Engineer: The target is a histidine phosphatase family protein from Clostridium beijerinckii: MNTVVYLTRHGQTEWNIERRLQGRGNSPLTQAGIARAMELRDRIKDIDIDVIYSSPIERALVTANIIKGEKKIEVITNDGLMEMCFGDYEGRRTDEVMKENPEWNIDLIMNGDVNLCAPNGETLGCVRTRISETMDKLIEQNRGKNYFCSSSWNNTKGFNVLF

The starting design is a 78-residue minibinder: MTEDELIEKLKKELKKLIKELKKKNKDSSFEVEDDPKAFIKGMTFEDYIIAIFIVEALIQSPFPIPVYLLKMNIDDIN

Backbone model:
């Protein structure tokens, strides 16, 4: 039961600055996003992390590889960590999309309305389900076991989730 | 509702879930960035959706899992 999770998001991107929906679409990390990822790399260089799981989307994977730095660990992509697919809305300004779709609200999002979906995108219900299943699998795969009382808690597994 | 209003509501929900996760995971011996404001600073609507579902999954784990929120904000660029 000695599993530790480090939770990290991707670095700032150009579409973050422009306030555009990205989803499965991608834009480059800004210079600021790269700089912050390098600062995080330096801050955690001495933290014992066994593996990084990353969304395969370029902005996340580039961030993960920067953060990995010189650590001798794997960066493993997992499709279940991908951002929600916003389909036809990808690349558009978020405020414009929301104005066109006033039914977007907190109650629908937080109650898991399986019908909330951009055209050709993912429903919130599908996103919730795949994230839940992915996290359950990652937790189990990295579960530390301590069946024996020892003076050492050396069965701790640390993994990073980069989204 | 505006994007900023939605973000504010999602931010409140994420902060609530992080507090619930910390209660479940009491007594982590590791120092963490414990400030949810630092972690969530600059998050977009999209980021909030994924982060909320990840934290929900961590809360529902059958055993406590210490979680460290590693900030990635841009305010300190220099």

How does it sit?

Analyst: Every structure and outcome here is a computed prediction, with no laboratory measurement behind it. The binder's third helix lays Ile50, Phe53, Ile54 and Leu58 along a hydrophobic surface that includes target Leu124, Ile131, Met135 and Phe163. Its strand pairs backbone to backbone with target Val5 and Leu7. On its first helix, Glu3 and Asp4 form salt bridges with target Arg19.

Engineer: The first trial changes binder Met43 to His in a loop and Phe53 to Tyr in the third helix. What happens?

Analyst: Predicted affinity falls. His43 still rests against target Arg9, but Tyr53 loses target Leu124, and binder Glu46 loses its hydrogen bonds to the target backbone. A hydroxyl may suit the hydrophobic patch poorly, though either substitution could be responsible.

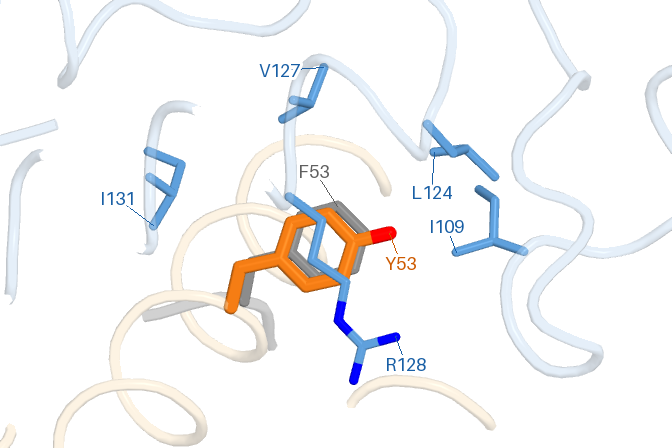
Phe53 to Tyr near target Leu124 and Ile131, with the old side chain gray, the new one orange and target residues blue. These views use one predicted model apiece and draw its polar contacts as dashes; only those that persist from model to model count as bonds in the text.

Engineer: What about Lys9 to Phe in the first helix, with Glu46 to Trp in the third?

Analyst: Computed binding goes down sharply, and the binder cannot be placed reliably. In the parent, the best design so far, Lys9 touches target Ile106, while Glu46 hydrogen-bonds to the backbone of target Gln22 and Gly23. Tryptophan may be too bulky there.

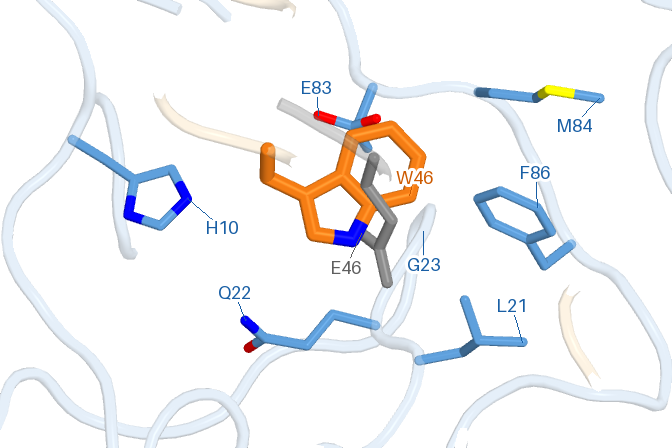
Glu46 to Trp, overlaid on the parent's pose, near target Leu21, Gln22, Gly23 and Glu83.

Engineer: And Phe39 to Leu in the second helix, with Phe53 to Trp?

Analyst: That design is far inferior by the score, with no dependable binding geometry. The parent's Phe39 contacts target Leu7, Thr8 and Phe163, and its Phe53 nestles against a target helix. Shrinking one side chain while enlarging the other plausibly spoils the fit.

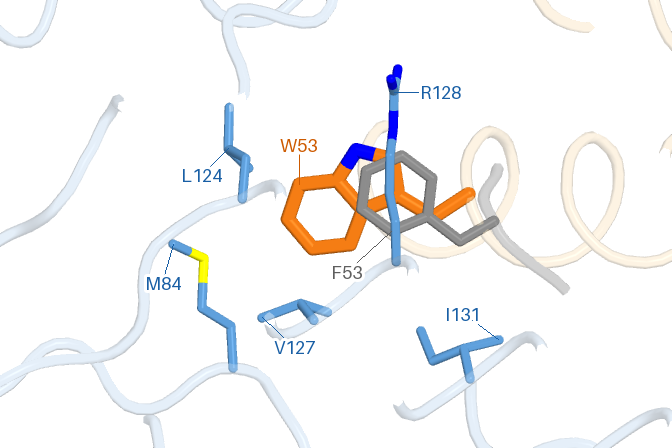
Phe53 to Trp beside target Leu124, Val127, Arg128 and Ile131.

Engineer: How about Phe53 to Leu, its neighbor Ile54 to Thr, and Phe63 to Leu in a loop?

Analyst: Predicted affinity decreases greatly, and the binder shifts. Leu53 loses target Ile131, Thr54 loses target Leu7, and Leu63 trades target Arg143 for Asp136. Together, the smaller side chains probably cover the hydrophobic surface less well.

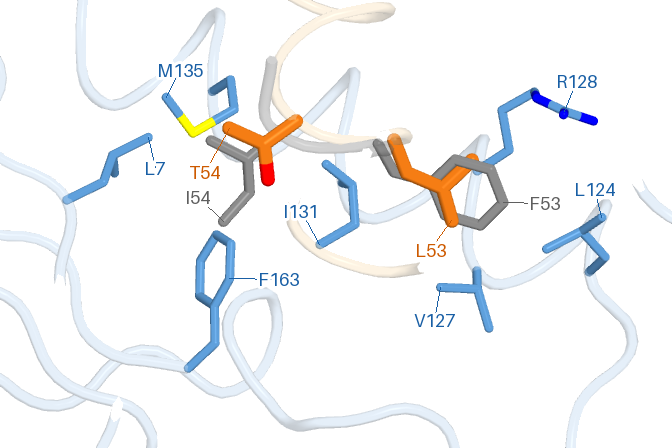
Phe53 to Leu and Ile54 to Thr, with target Leu7, Ile131, Met135 and Phe163.

Engineer: Take three helix substitutions: Glu13 to Lys, Phe53 to Tyr and Ala57 to Leu.

Analyst: This variant is predicted to bind much more weakly, and its placement is uncertain. In the parent, Glu13 touches target Met110 and Ala57 touches target Met135. Enlarging positions 53 and 57, a helical turn apart, may crowd that face, but the charge reversal could also contribute.

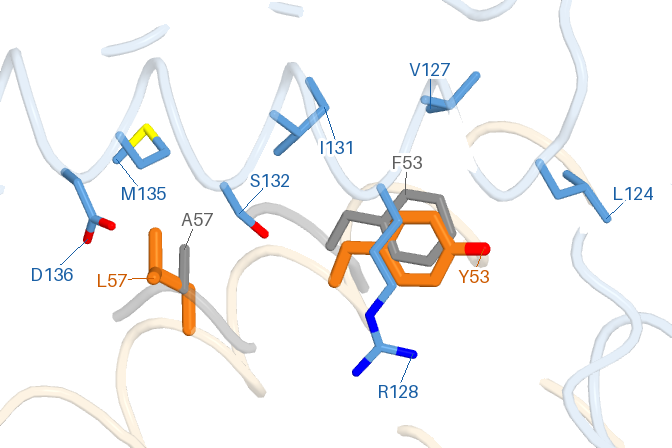
Phe53 to Tyr and Ala57 to Leu, with target Arg128, Ile131 and Met135.

Engineer: What comes of Phe63 to Tyr, with Pro66 to Phe in the strand?

Analyst: Predicted affinity rises, and this becomes the parent. Tyr63 keeps target Ile139 and Arg143 and adds a hydrogen bond to target Glu140. Phe66 adds contact with target Asn2 and extends the backbone pairing to target Thr3. Proline lacks a backbone NH, so replacing it plausibly helps the strands pair, though neither substitution is tested alone.

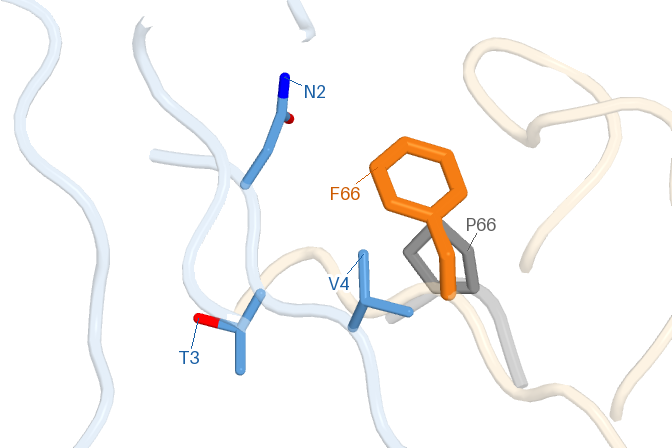
Pro66 to Phe alongside target Asn2, Thr3 and Val4.

Engineer: From there, what about Tyr68 to His in the strand, with Lys71 to Pro and Asn73 to Asp in the following loop?

Analyst: Computed binding goes up, and all three carry forward. His68 keeps the backbone pairing and target Tyr6, but loses target Val4. Pro71 gives up the lysine's contacts with target Arg43, while the backbone of Asp73 bonds to target Arg36, which the parent's asparagine only grazes. Elsewhere, binder Lys9 gains a salt bridge to target Asp107, and binder Phe30 meets target Tyr6 and Ile47. These trades single out no one cause.

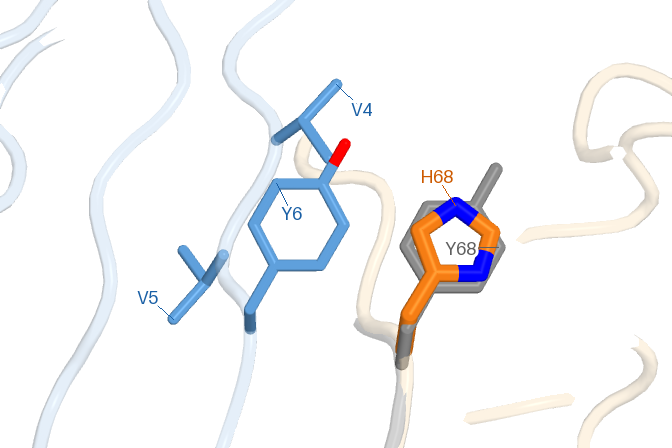
Tyr68 to His alongside target Val4, Val5 and Tyr6.

Engineer: In the third helix, what do Glu46 to Gly and Ile50 to Gln do?

Analyst: Predicted affinity is about the same, so the parent stays. Gly46 gives up hydrogen bonds and packing but removes a negative charge near target Glu83. Gln50 loses target Ile131 and bonds to the backbone of target Leu81, Met82 and Met84. Gains and losses may cancel.

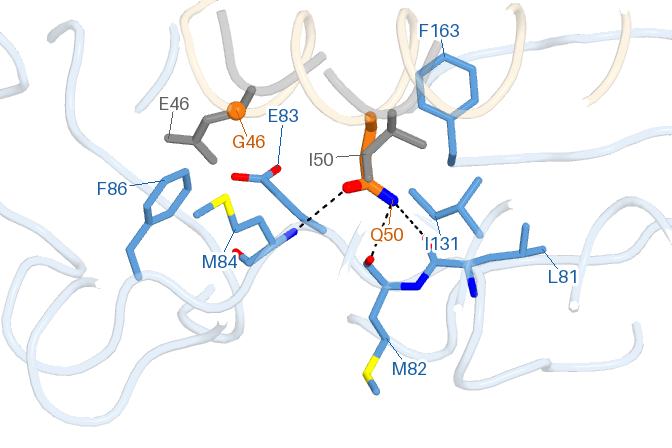
Ile50 to Gln and Glu46 to Gly, with target Leu81, Met82, Glu83 and Met84.

Engineer: Suppose Glu46 to Gly comes with Ile74 to Pro, in the binder's tail.

Analyst: Computed binding holds roughly steady. Gly46 only brushes target Glu83 and Phe86, and position 74 moves from target Gln12 to Arg43. The glutamate's contacts appear dispensable in this combination.

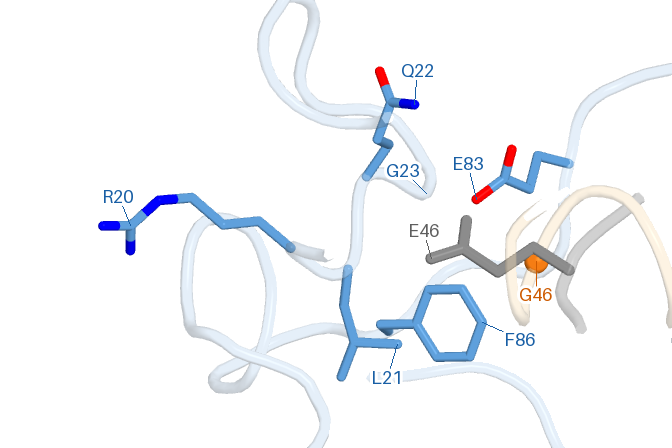
Glu46 to Gly near target Gln22, Gly23, Glu83 and Phe86.

Engineer: And Glu46 to Thr, Leu58 to Arg in the same helix, and Phe66 to His?

Analyst: Predicted affinity falls steeply. Thr46 loses the glutamate's contacts, and Arg58 abandons target Val5 and Ile139 while forming a salt bridge with target Asp136. His66 keeps the strand pairing, but the binder shifts and loses its salt bridges to target Arg19. Putting a charge at a hydrophobic position is one plausible cause.

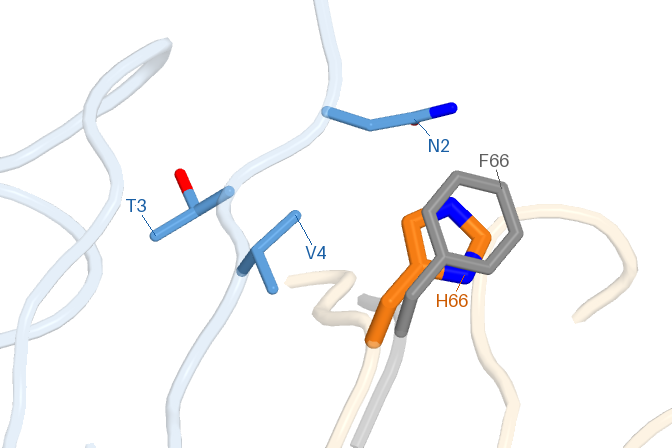
Phe66 to His beside target Asn2, Thr3 and Val4.

Engineer: What about Glu46 to Asn, with Asp73 to Trp and Asp76 to Tyr in the tail?

Analyst: It is far inferior by the score. Asn46 hydrogen-bonds to target Gln22, Glu83 and Met84. Trp73 lies against target Arg9 and Arg36 but loses the backbone bond to the latter, and position 76 still has no lasting contact. Removing negative charge near arginines may hurt, but the contacts don't explain so large a drop.

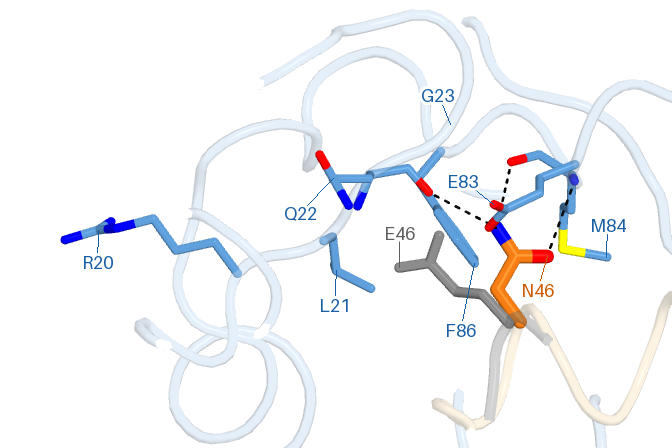
Glu46 to Asn near target Gln22, Glu83 and Met84.

Engineer: How do Glu46 to Gly, Ile50 to Gln and Ile74 to Pro fare together?

Analyst: They are about level with the parent by the score. Gly46 makes little contact, Gln50 again exchanges target Ile131 for bonds to the target backbone, and Pro74 touches target Arg36. Combining them reveals no added benefit.

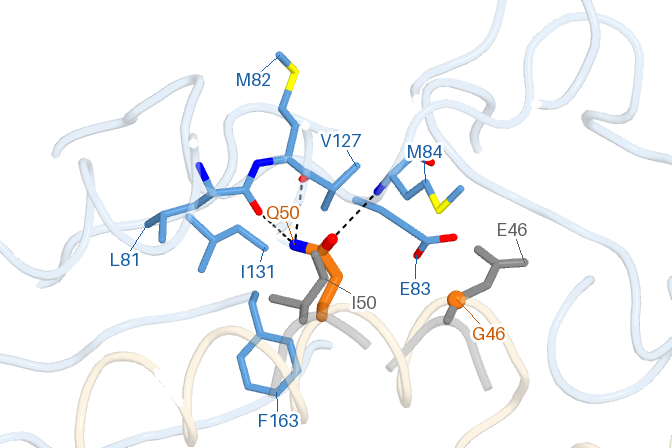
Ile50 to Gln and Glu46 to Gly, with target Met82, Glu83, Ile131 and Phe163.

Engineer: What of Ile65 to Leu in the strand, with Ile74 to Pro?

Analyst: Predicted affinity is essentially unchanged. Leu65 keeps target Ile139 and adds target Thr3, Pro74 meets target Arg43, and binder Phe30 loses its contacts. A similar hydrophobic side chain seems to serve at 65.

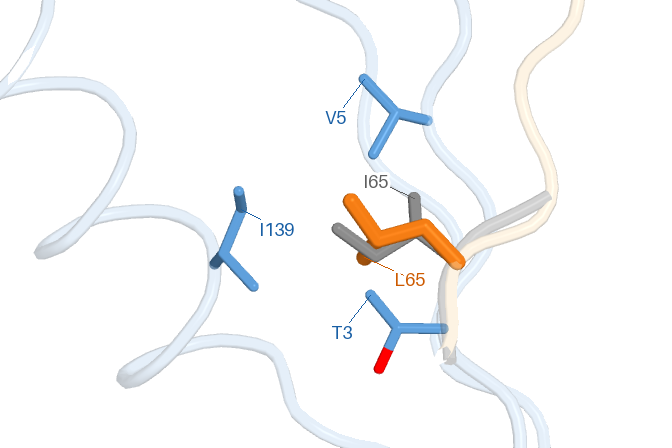
Ile65 to Leu among target Thr3, Val5 and Ile139.

Engineer: Consider Gly42 to Gln in a loop, Ile49 to Phe in the third helix, and Asp76 to Gly.

Analyst: Computed binding stays about where it is. Phe49 retains target Leu124 and reaches target Met84, while Gly76 remains uninvolved. Gln42 engages target Arg9 as binder Lys41 and Met43 release it, which looks like an even exchange.

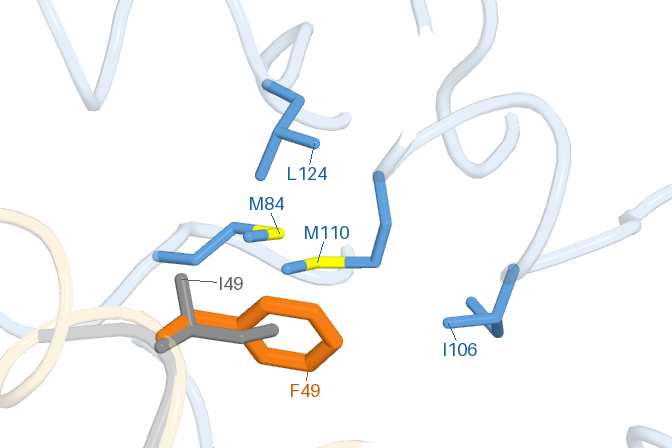
Ile49 to Phe near target Met84 and Leu124.

Engineer: And Glu56 to Gln in the third helix, with Phe66 to Ser and Ile74 to Pro?

Analyst: The variant is predicted to bind about as tightly as the parent. Gln56 loses the salt bridge to target Arg128, and Pro74 again meets target Arg43. Ser66 hydrogen-bonds to target Asn2 and preserves the strand pairing, suggesting that the backbone matters more than the ring.

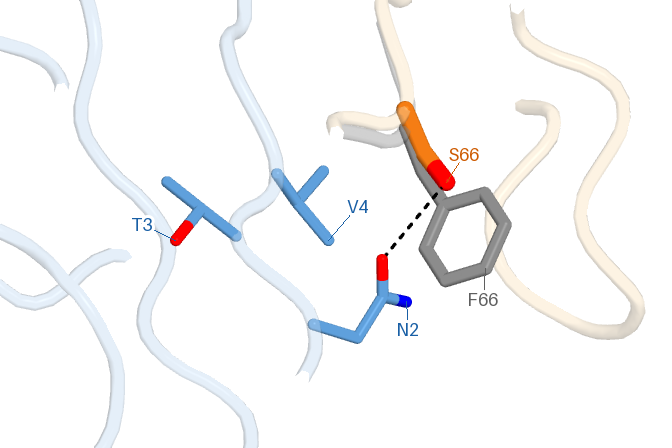
Phe66 to Ser beside target Asn2, Thr3 and Val4.

Engineer: What happens with Lys9 to Glu, Thr44 to Ser in a loop, and Phe66 to Ala?

Analyst: There is no clear change in predicted affinity. Glu9 loses the salt bridge to target Asp107 and touches target Ile106 instead. Ser44, like the threonine, only skims target Asn16. Even Ala66 maintains the pairing with target Thr3 and Val5, again pointing to the backbone.

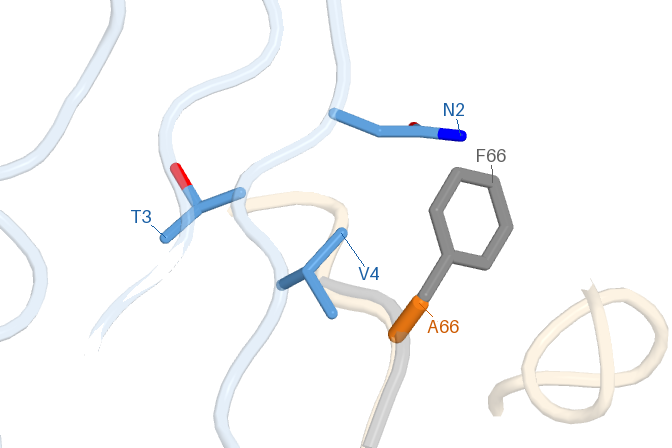
Phe66 to Ala beside target Asn2, Thr3 and Val4.

Engineer: How about Ile49 to Phe and Ile50 to Arg, with Met72 to Tyr in the tail?

Analyst: Predicted affinity decreases. Phe49 adds target Leu108, Arg50 keeps the isoleucine's packing and forms a salt bridge with target Glu83, and Tyr72 adds a bond to the backbone of target Gly33. Binder Glu46 switches a hydrogen bond from target Gln22 to Met84. These contacts don't explain the decline, though burying arginine may cost more than its bridge repays.

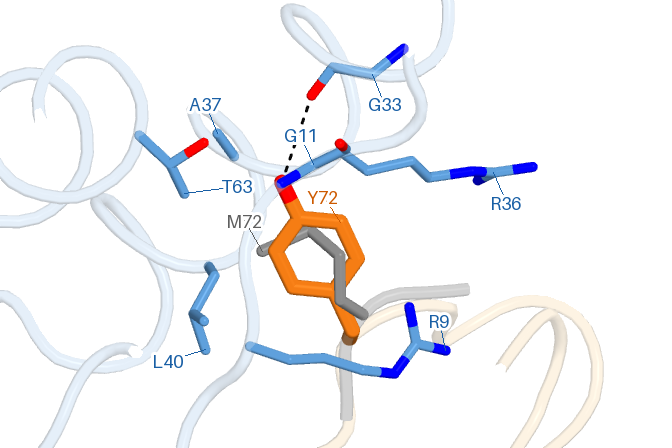
Met72 to Tyr near target Gly11, Gly33, Arg36 and Ala37.

Engineer: And Ile50 to Gln with Ile74 to Pro?

Analyst: Computed binding is much the same. Gln50 trades target Ile131 for bonds to the backbone of target Leu81 and Met82, and Pro74 rests on target Arg43. Glutamine thus seems tolerated with either glutamate or glycine at binder position 46.

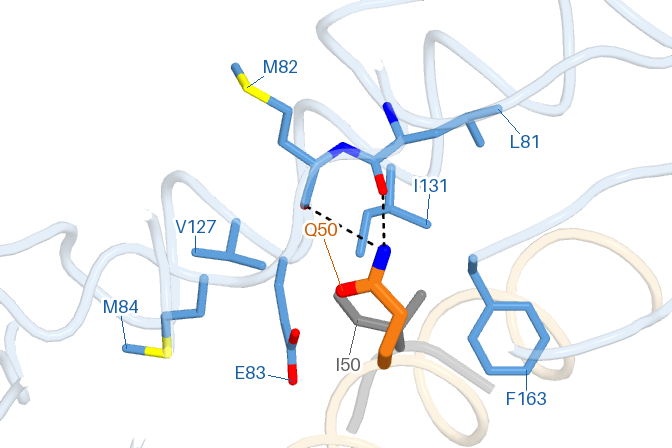
Ile50 to Gln near target Leu81, Met82, Glu83 and Ile131.

Engineer: Which design is best overall?

Analyst: The one carrying Phe63 to Tyr, Pro66 to Phe, Tyr68 to His, Lys71 to Pro and Asn73 to Asp. It is superior to the start by the score, with a confidently predicted interface: MTEDELIEKLKKELKKLIKELKKKNKDSSFEVEDDPKAFIKGMTFEDYIIAIFIVEALIQSPYPIFVHLLPMDIDDIN

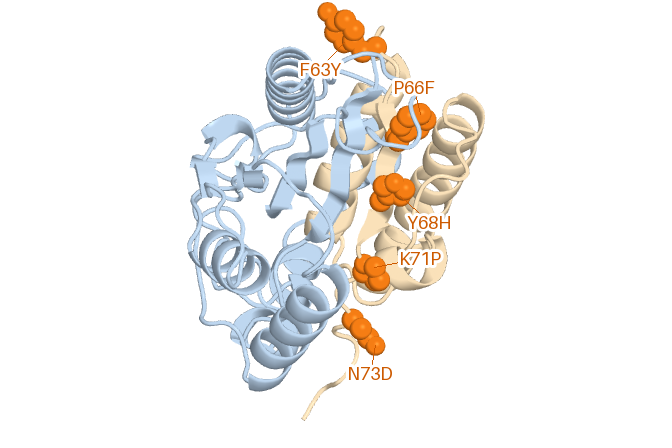
The final complex, with the target pale blue, the binder pale orange and side chains that differ from the start as orange spheres.

Engineer: So what does this target want from a binder?

Analyst: The predictions favor a hydrophobic helix face built on binder Phe53, Ile54, a small Ala57 and Leu58, beside a strand whose positions 66, 68 and 70 pair with target Thr3, Val5 and Leu7. Position 66 seems to need a backbone NH more than a large side chain. They also favor Tyr63 reaching target Glu140, and His68, Pro71 and Asp73 as a group.

Binder position 46 tolerates glycine and position 50 glutamine, without predicted gain. The predictions argue against replacing Phe53, putting arginine at 50 or 58, or using tryptophan, threonine or asparagine at 46, although each of those warnings comes from substitutions made in combination.